# Designing a minibinder for the G domain of dynamin-related protein 3B

The binder covers a largely hydrophobic surface on the dynamin-type G domain of Arabidopsis thaliana dynamin-related protein 3B, where the domain's first residues and a strand lie beside its C-terminal helix. The binder has 94 residues and rests mainly on its first two helices. All structures and binding effects here are predicted by computer, not measured in a laboratory.

Target sequence: TIALPQVAVVGSQSSGKSSVLEALVGRDFLPRGNDICTRRPLRLQLVQTKPSSDGGSDEEWGEFLHHDPVRRIYDFSEIRREIEAETNRVSGENKGVSDIPIGLKIFSPNVLDISLVDLPGITKVPVGDQPSDIEARIRTMILTYIKEPSCLILAVSPANTDLANSDALQIAGNADPDGHRTIGVITKLDIMDRGTDARNHLLGKTIPLRLGYVGVVNRSQEDILMNRSIKDALVAEEKFFRSRPVYSGLTDRLGVPQLAKKLNQVLVQHIKALLP

Starting binder: DEEELLESIIAILSFVIALMKVDPKEGEELLRLILKRVKKSKDPDKLLSKLLDRIIKLRKENKGSSEETDRAIQIVKQEMGPDALEEFYKRRRR

Backbone model:
């Protein structure tokens, strides 16, 4: 099986990494909650299809590899429920975690043509059915994916915490000490303490990262309850950054569209580096 | 090793073709780099055949992607020479 190009999304529990994935896809399809949302690795293959404007179709759907026969699922709420059900089948319903992956393909004219893996968030204190060594198990699981030189790492850290203590950056640094394949993603810029900002984080002055950082603002829990679309959230994100002078001059590293562009650029550079 | 890496890159050629649509300069540059490495490989004819088979398969799977795949074939002709492309088509006729 080919892992190139593959992007691993890593972060601590509650870092917002699943929301980053949903924003890149443009659809809601991942389990929700305040606790651990990803309890098995999710191998996500994004397949770019031809849009109707070019003689194709604007339909979007998912296909799970564990279905036999494989079928198209057009209702993304059904995709979410299937991820939850399949997770529970292996890991139980009381916060258990497993290293057995779930395979999902999402077909859309609006996605990048890439492979991603969403990994369980780093958890330090066991809860529910989790074993006493849960942190070590999750870290081993993550390292299995990110140790591969072909793998790009999205290290997701929330802006409202001390970046120097980021579990995502620490584990990424273990696997990629020279920083050739790690992109920093800073989430939750909109809930930073009054009078603070993420400018130094984004510029790499707090923790340097060779490939740099992209900042994003995802939907809040209130936005989700009010059925705010991801499209409307992207508009709100752009407004947030534009309204704040401290972020002036950083537009090329702010927002989900810029994350997608950066990811594409880094994937290209990574493949080029592997060729010689 | 190098041969496994090149085969892996060829197997995911869909990323390169999709890139040609959204950033033609970067996508074409990447394809040319892949072909230069294929040319210097242990078995360039085998890898080129796999690459061309992949492009043709992508054309069939993506009805509206013919412009990008046609451009990719032209780049193959430019980088590998018209004789290499001609030999590939002769083998397919048999």
């Amino acid at each position: 099986t080919i892992a190139l190009p593959q992007v691993a999304v890593v972060g601590s529990q509650s870092s917002g990494k699943s929301s980053v994935l949903e924003a890149l896809v443009g659809r809601d399809f991942l389990p929700r909650g305040n606790d651990i949302c990803t309890r098995r690795p999710l191998r996500l293959q994004l397949v770019q299809t031809k849009p109707s404007s070019d003689g194709g179709s604007d339909e979007e759907w998912g296909e799970f590899l564990h279905h036999d026969p494989v079928r198209r699922i057009y209702d993304f709420s059904e995709i979410r429920r299937e991820i939850e059900a399949e997770t529970n089948r292996v890991s139980g319903e009381n916060k258990g975690v497993s290293d057995i992956p779930i395979g999902l393909k999402i077909f859309s004219p609006n996605v990048l043509d890439i492979s991603l893996v969403d990994l369980p968030g780093i958890t330090k204190v066991p809860v529910g059915d989790q074993p006493s060594d849960i942190e070590a198990r999750i870290r081993t699981m993550i390292l299995t994916y990110i140790k591969e030189p072909s793998c790009l790492i999205l290290a997701v850290s929330p802006a409202n915490t001390d970046l120097a203590n980021s579990d995502a950056l620490q584990i990424a640094g273990n696997a990629d000490p020279d920083g050739h394949r790690t992109i920093g993603v800073i989430t939750k810029l909109d809930i930073m303490d009054r009078g603070t900002d993420a400018r130094n984080h984004l510029l790499g002055k707090t923790i340097p990262l060779r490939l740099g950082y992209v900042g994003v603002v995802n939907r809040s829990q209130e936005d989700i309850l009010m059925n705010r679309s991801i499209k409307d959230a992207l508009v709100a994100e752009e407004k947030f950054f534009r309204s704040r002078p401290v972020y002036s001059g950083l537009t090329d590293r702010l927002g989900v569209p810029q994350l997608a562009k950066k990811l594409n650029q880094v994937l290209v550079q990574h493949i080029k580096a592997l060729l010689p | 090793d190098e041969e496994e890496l090149l085969e892996s890159i060829i197997a995911i050629l869909s990323f390169v073709i999709a890139l040609m649509k959204v950033d033609p300069k970067e996508g074409e540059e990447l394809l040319r780099l892949i072909l230069k490495r294929v040319k210097k490989s242990k078995d360039p004819d085998k890898l080129l055949s796999k690459l061309l088979d992949r492009i043709i398969k992508l054309r069939k799977e993506n009805k509206g992607s013919s412009e990008e795949t046609d451009r990719a074939i032209q780049i193959v002709k430019q980088e590998m020479g018209p004789d290499a492309l001609e030999e590939f088509y002769k083998r397919r006729r048999r």

Each round alters the best design so far and is compared with it. Substituted residues always belong to the binder, and the residues they touch belong to the target.

## The two contact helices

We begin with lysine in place of Leu19, glutamine for Glu29, glycine for Arg37 and lysine for Gly64. Leu19 rests on the target's Val268, Glu29 forms a salt bridge with Lys272, Arg37 hydrogen-bonds to the backbone of Leu275, and Gly64 grazes Lys50. Is this variant a weaker or stronger partner? Weaker, the prediction says. Lys19 still meets Val268, but the salt bridge becomes a neutral hydrogen bond and Gly37 loses the hold on Leu275. Either loss could matter.

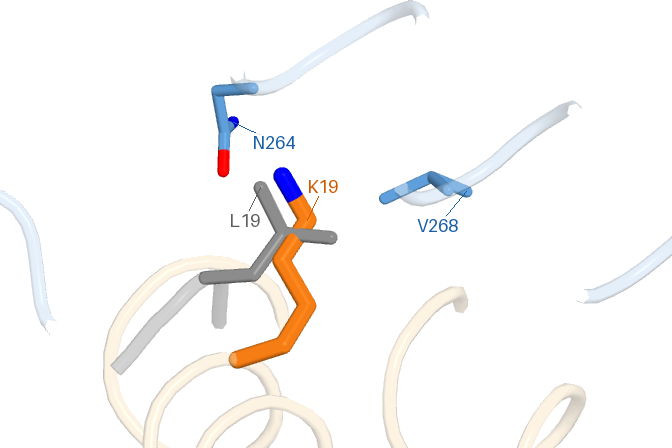
Lysine (orange) in place of the binder's Leu19 (gray), with the target's Asn264 and Val268 (blue). Here and below, any dashes link polar atoms that lie close in one sampled model; the text follows the consensus of the predictions, so the two can differ.

Next, glycine replaces Ile12, which lies against the target's Leu4 and Pro5, and tryptophan replaces the loop residue Gly64. Does this make the binder less effective? Yes, far less in the prediction, with no reliable placement on the target. Glycine removes a hydrophobic contact and tends to loosen helices, though the bulky tryptophan may share the blame.

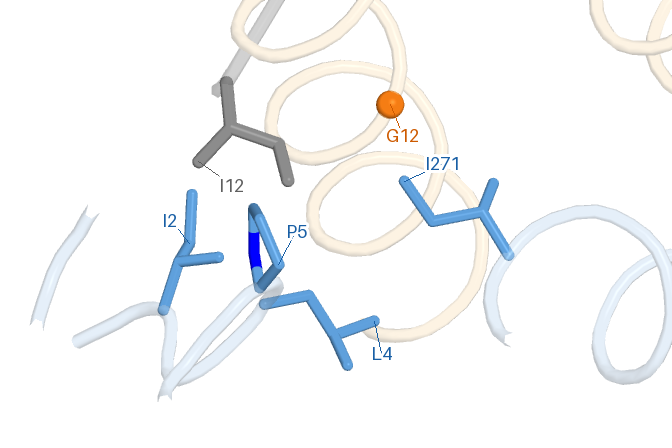
Glycine in place of Ile12, overlaid on the earlier pose near the target's Ile2, Leu4, Pro5 and Ile271.

Now take tyrosine in place of Leu5, which touches the target's Leu274, and proline in place of Phe15, which nestles among Pro5, Ile114, Leu267, Val268 and Ile271. Should we prioritize this variant? No; predicted binding falls sharply, and no trustworthy pose emerges. Proline is the likelier cause, since it removes the ring and disrupts helical hydrogen bonding.

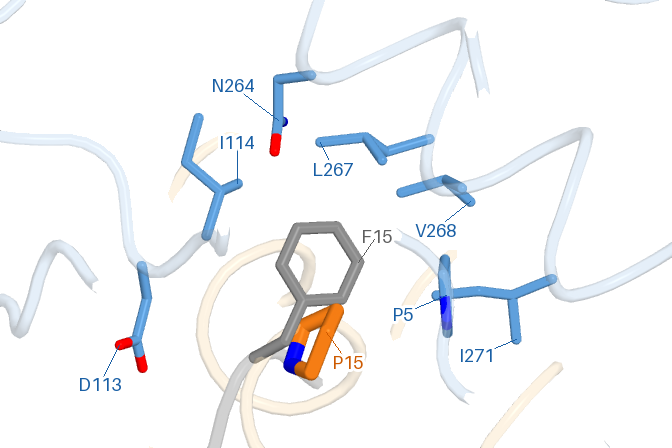
Proline in place of Phe15, with the target's Pro5, Ile114, Leu267, Val268 and Ile271.

Tyrosine replaces Leu5 again, this time with glutamate for Phe15, methionine for Leu19 and arginine for Gly64. Both Phe15 and Leu19 touch the target's Val268. Is the result a weaker or stronger partner? Much weaker, by prediction, and its position is again uncertain. Burying a charge in a hydrophobic hollow is probably costly, although nothing isolates that substitution.

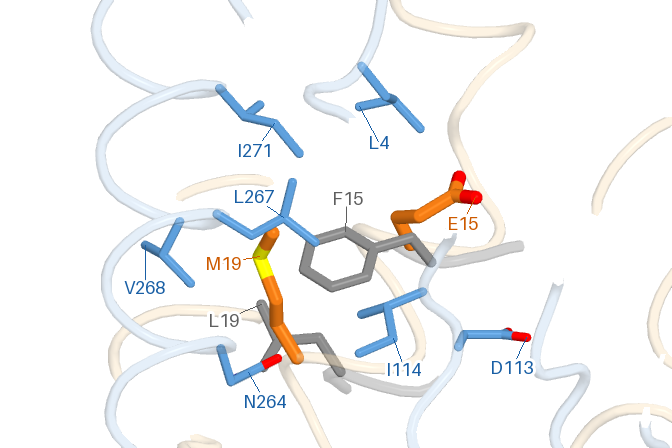
Glutamate and methionine in place of Phe15 and Leu19, near the target's Ile114, Leu267, Val268 and Ile271.

Consider valine in place of Ala11, which touches the target's Ile2, and isoleucine in place of Leu33, which lies along Lys272. Is the binder less effective? Yes, it is predicted to be. Ile33 still meets Lys272 and the binder's Asn62 gains Lys50, but Val11 has no stable contact. Both new side chains branch near the backbone, which may fit these helical sites poorly.

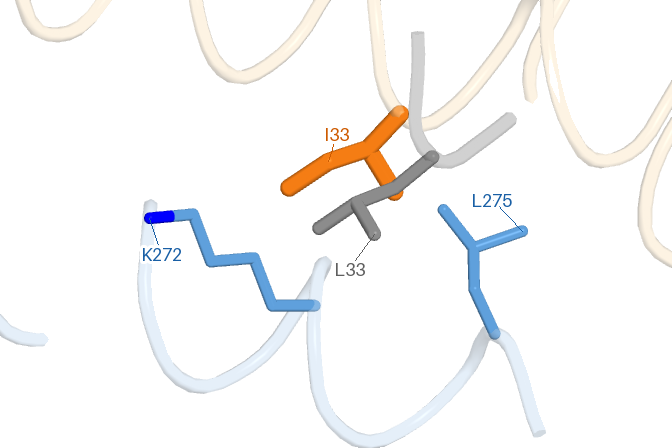
Isoleucine in place of Leu33, beside the target's Lys272 and Leu275.

The following round puts serine in place of Ala11, leucine for Ser14, glycine for Leu19 and tryptophan for Leu30. The old residues touch the target's Ile2, Asp113, Val268 and Ile271 respectively, Ser14 by a hydrogen bond. Is this one to prioritize? No; computed binding drops steeply, leaving no credible pose. A lost hydrogen bond, a loosened helix and crowding by tryptophan are all plausible causes.

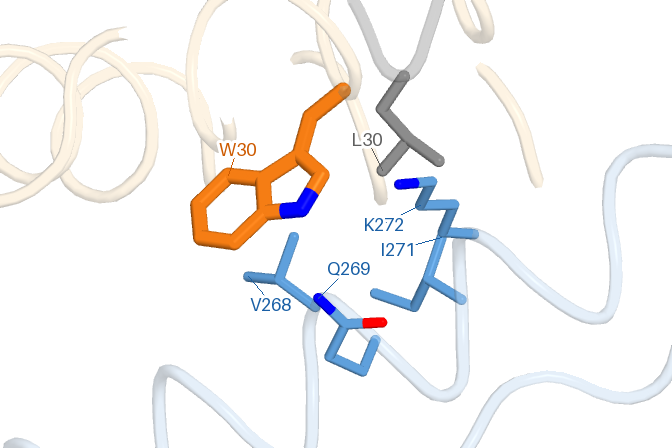
Tryptophan in place of Leu30, with the target's Val268, Gln269, Ile271 and Lys272.

## The edge around Gln48 and Asp113

Serine goes in place of Ala18, which only brushes the target's Gln48 and Asp113. Does that make a weaker or stronger partner? Stronger, the prediction suggests, and this becomes the best design so far. Ser18 sits against Gln48, Leu112 and Asp113, hydrogen-bonding to Asp113's backbone and, through its own backbone, to Gln48. The binder's Val22 also reaches Leu112. A small hydroxyl side chain seems to suit this polar edge.

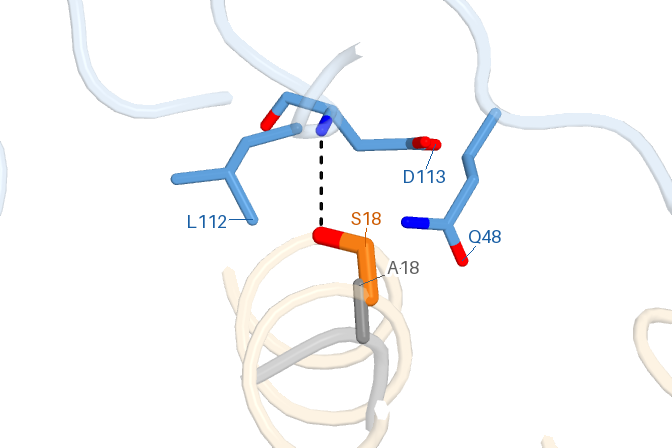
Serine in place of Ala18, with the target's Gln48, Leu112 and Asp113.

With Ser18 kept, we try glutamate in place of Leu19, methionine for both Leu30 and Arg37, and lysine for Ser66. Leu19 now touches the target's Leu112, Leu30 meets Ile271 and Lys272, Arg37 bonds to Leu275's backbone, and Ser66 skims Lys50. Is the binder less effective? Yes, according to the prediction. Glu19 hydrogen-bonds to Asn264 and Met30 packs more widely, but Met37 cannot make arginine's bond, and Ser18 loses Gln48 and Leu112. Those losses may outweigh the gains.

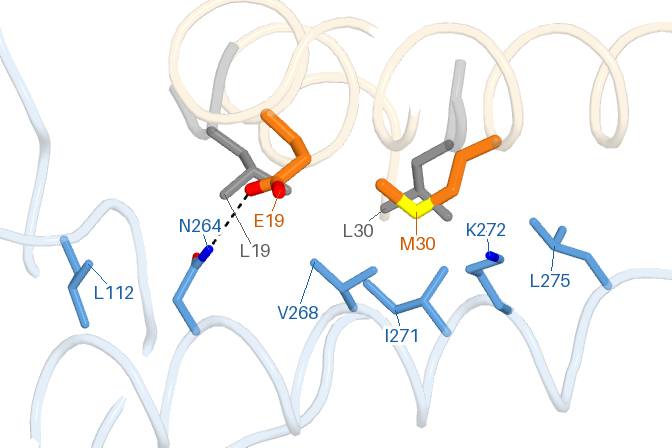
Methionine and glutamate in place of Leu30 and Leu19, near the target's Leu112, Asn264, Val268, Ile271, Lys272 and Leu275.

## The target's two ends

Glutamate in place of Leu5 comes with glutamine in place of Arg94, and neither old residue has a lasting target contact in this design. Should we prioritize the pair? Yes; predicted binding rises, and both are carried forward. Glu5 lies against the target's Ile2, while the binder's Ser8 bonds to Ile2's backbone and Ala11 meets Leu4. A better-seated first helix may explain the gain, though Gln94, which makes no steady contact, could contribute indirectly.

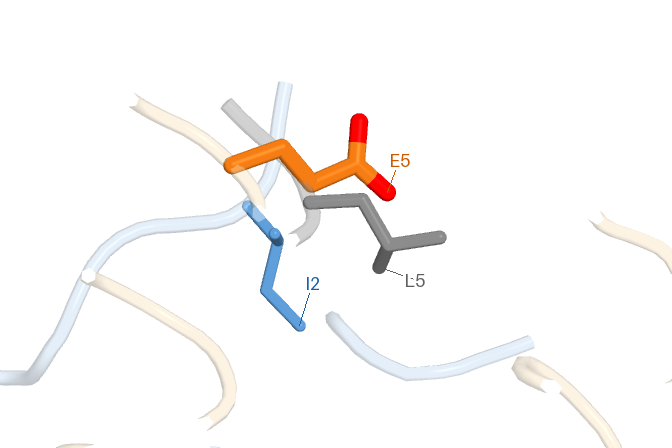
Glutamate in place of Leu5 beside the target's Ile2, with the earlier binder overlaid on the new pose.

Now glycine replaces Leu30, which rests on the target's Val268 and Lys272, and glutamate replaces Arg37, which bonds to the backbone of Leu274, Leu275 and Pro276. Weaker partner or stronger? Weaker, in the model. The binder shifts, Gly30 scarcely reaches the target, and the binder's Glu26 loses its salt bridge to Lys272. Glu37 still touches Leu275, but glutamate cannot donate hydrogen bonds to backbone carbonyls as arginine does, which probably adds to the cost.

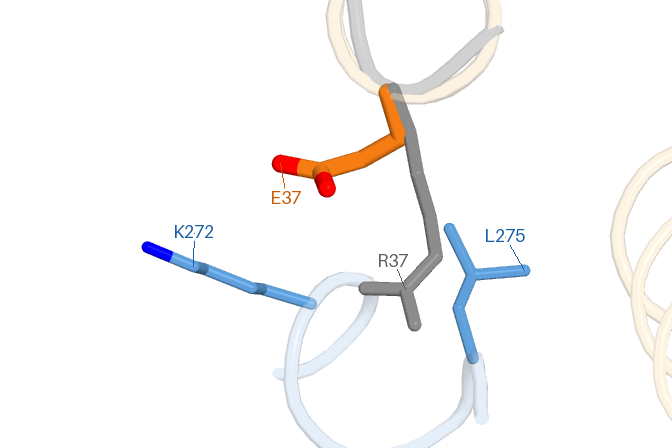
Glutamate in place of Arg37 near the target's Lys272 and Leu275, with the earlier binder overlaid.

## The hydrophobic center and its rim

Take tyrosine in place of Phe15, alanine for Ser18, valine for Leu30 and asparagine for Lys63. Phe15 fills the hollow by the target's Ile114, Ser18 bonds to Gln48 and Asp113, Leu30 touches Val268 and Lys272, and Lys63 has no steady partner. Does the binder become less effective? Yes, the prediction says so. Tyr15 gains a hydrogen bond to Asn264, but Ala18 loses serine's bonds and Val30 loses Val268. Since serine outperformed alanine earlier, that reversal probably contributes.

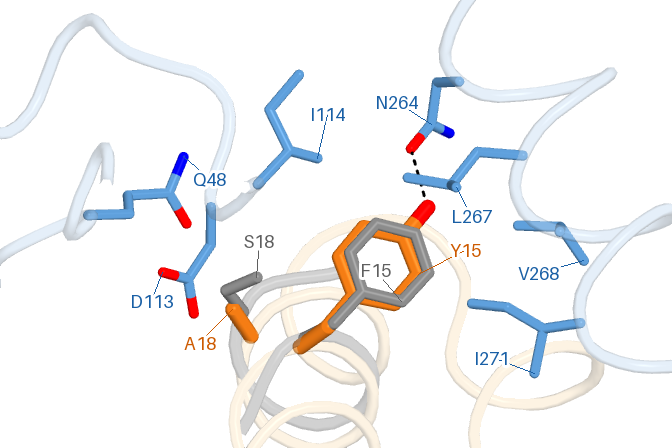
Tyrosine and alanine in place of Phe15 and Ser18, with the target's Gln48, Asp113, Ile114, Asn264 and Ile271.

Alanine replaces Val22, now only grazing the target's Leu112, and lysine replaces Arg37, which holds the backbone around Leu275. Does this variant deserve priority? No; predicted binding falls. Lys37 merely brushes Pro276, and the binder's Ile34 loses Leu275. Positive charge alone seems insufficient, perhaps because arginine's broad tip can bridge several carbonyls.

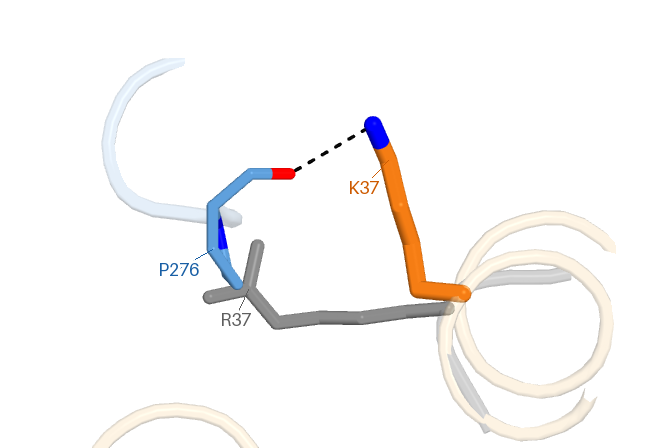
Lysine in place of Arg37 near the target's Pro276, with the earlier binder overlaid.

Next come glycine in place of Ser8, isoleucine for Leu30, arginine for Glu61 and serine for Gly81. Ser8 touches the target's Ile2 and Ala3, Leu30 meets Val268 and Lys272, and the other two have no stable contacts. Is this a weaker or stronger partner? Stronger, by prediction, and all four are kept. Ile30 preserves leucine's contacts, and Glu5 bonds to Ile2's backbone as Gly8 gives up that bond. Arg61 lightly touches Val47, Gln48 and Asp113, where its charge may be more welcome than glutamate's. No single substitution can claim the credit.

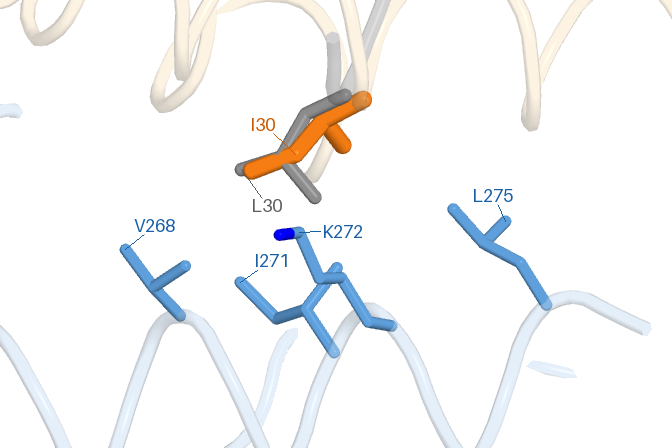
Isoleucine in place of Leu30, with the target's Val268, Ile271, Lys272 and Leu275.

Phenylalanine alone goes in place of Leu33, which lies against the target's Lys272 and Leu275. Is the binder less effective? Yes, in the prediction. The ring keeps both contacts, while the distant Glu5 loses its bond to Ile2. The local contacts do not explain the decline.

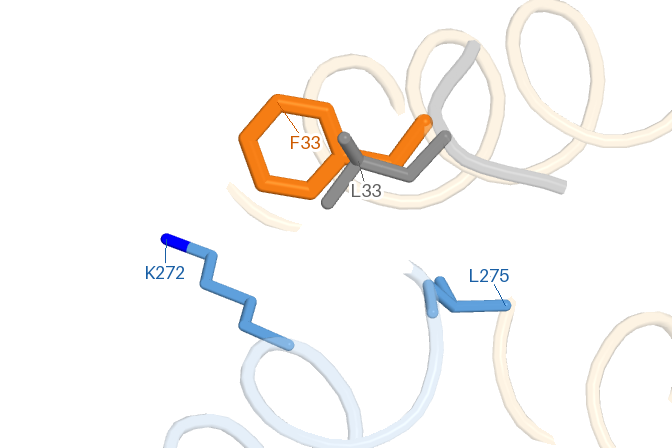
Phenylalanine in place of Leu33, beside the target's Lys272 and Leu275.

Now try tryptophan in place of Ser18, at the target's Gln48 and Asp113, and arginine in place of Ile30, on Val268 and Lys272. Should we prioritize it? No; predicted binding falls a long way. The binder adopts another pose, with Trp18 against Pro5, Leu267, Val268 and Ile271, and Arg30 bonded to the backbone of Lys272 and Leu275. These larger side chains probably cannot fit the earlier arrangement.

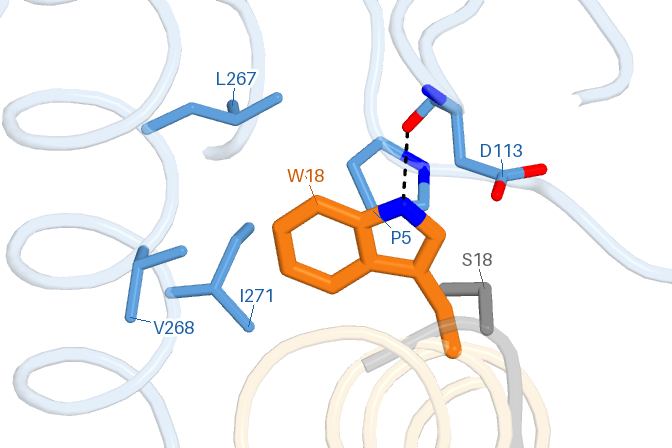
Tryptophan in place of Ser18 near the target's Pro5, Asp113, Leu267, Val268 and Ile271, with the earlier binder overlaid.

Glutamine goes in place of Ala11, which touches the target's Leu4. Weaker partner or stronger? Apparently neither, as predicted binding stays about level, and alanine remains. Gln11 also meets Leu4, though the binder's Asn62 loses Lys50. The site seems to have room for a longer side chain without rewarding it.

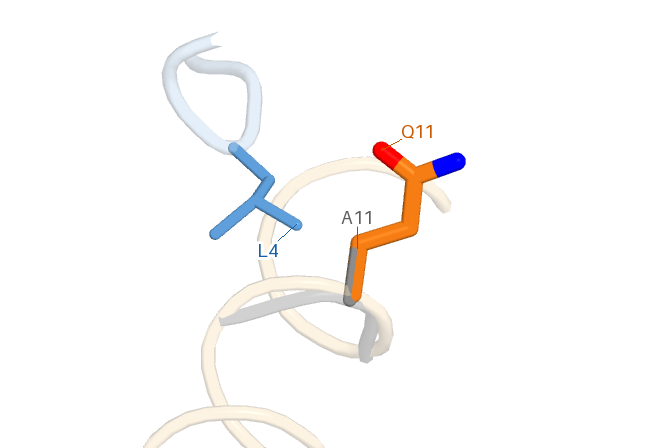
Glutamine in place of Ala11, beside the target's Leu4.

## What this surface asks of a binder

The best design overall carries Glu5, Gly8, Ser18, Ile30, Arg61, Ser81 and Gln94. It is predicted to bind far better than the starting design, with a confidently modelled interface.

Its sequence: DEEEELEGIIAILSFVISLMKVDPKEGEEILRLILKRVKKSKDPDKLLSKLLDRIIKLRKRNKGSSEETDRAIQIVKQEMSPDALEEFYKRRRQ

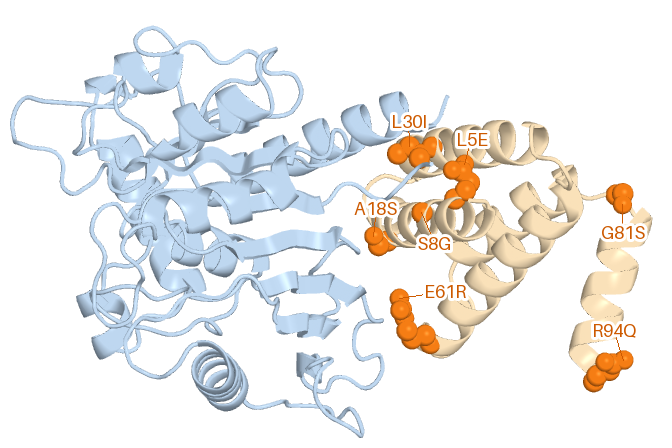
The final complex, with the target pale blue, the binder pale orange and side chains that differ from the start as orange spheres.

The predictions favor a hydrophobic center on the binder: Ile12 against the target's first residues, Phe15 in the hollow by Ile114 and Ile271, and medium aliphatic side chains at 30, 33 and 34 along Val268, Lys272 and Leu275. Around it they favor polar anchors, with a small serine at 18 for Gln48 and Asp113, glutamates at 26 and 29 for Lys272, and arginine at 37 for the backbone near Leu275. Glu5 adds a bond to the target's Ile2, and position 11 accepts alanine or glutamine.

They disfavor phenylalanine at 33 and, on the less certain evidence of combined substitutions, glycine at 12, proline or negative charge at 15, bulk at 18, very small or very large residues at 30, and the loss of Arg37.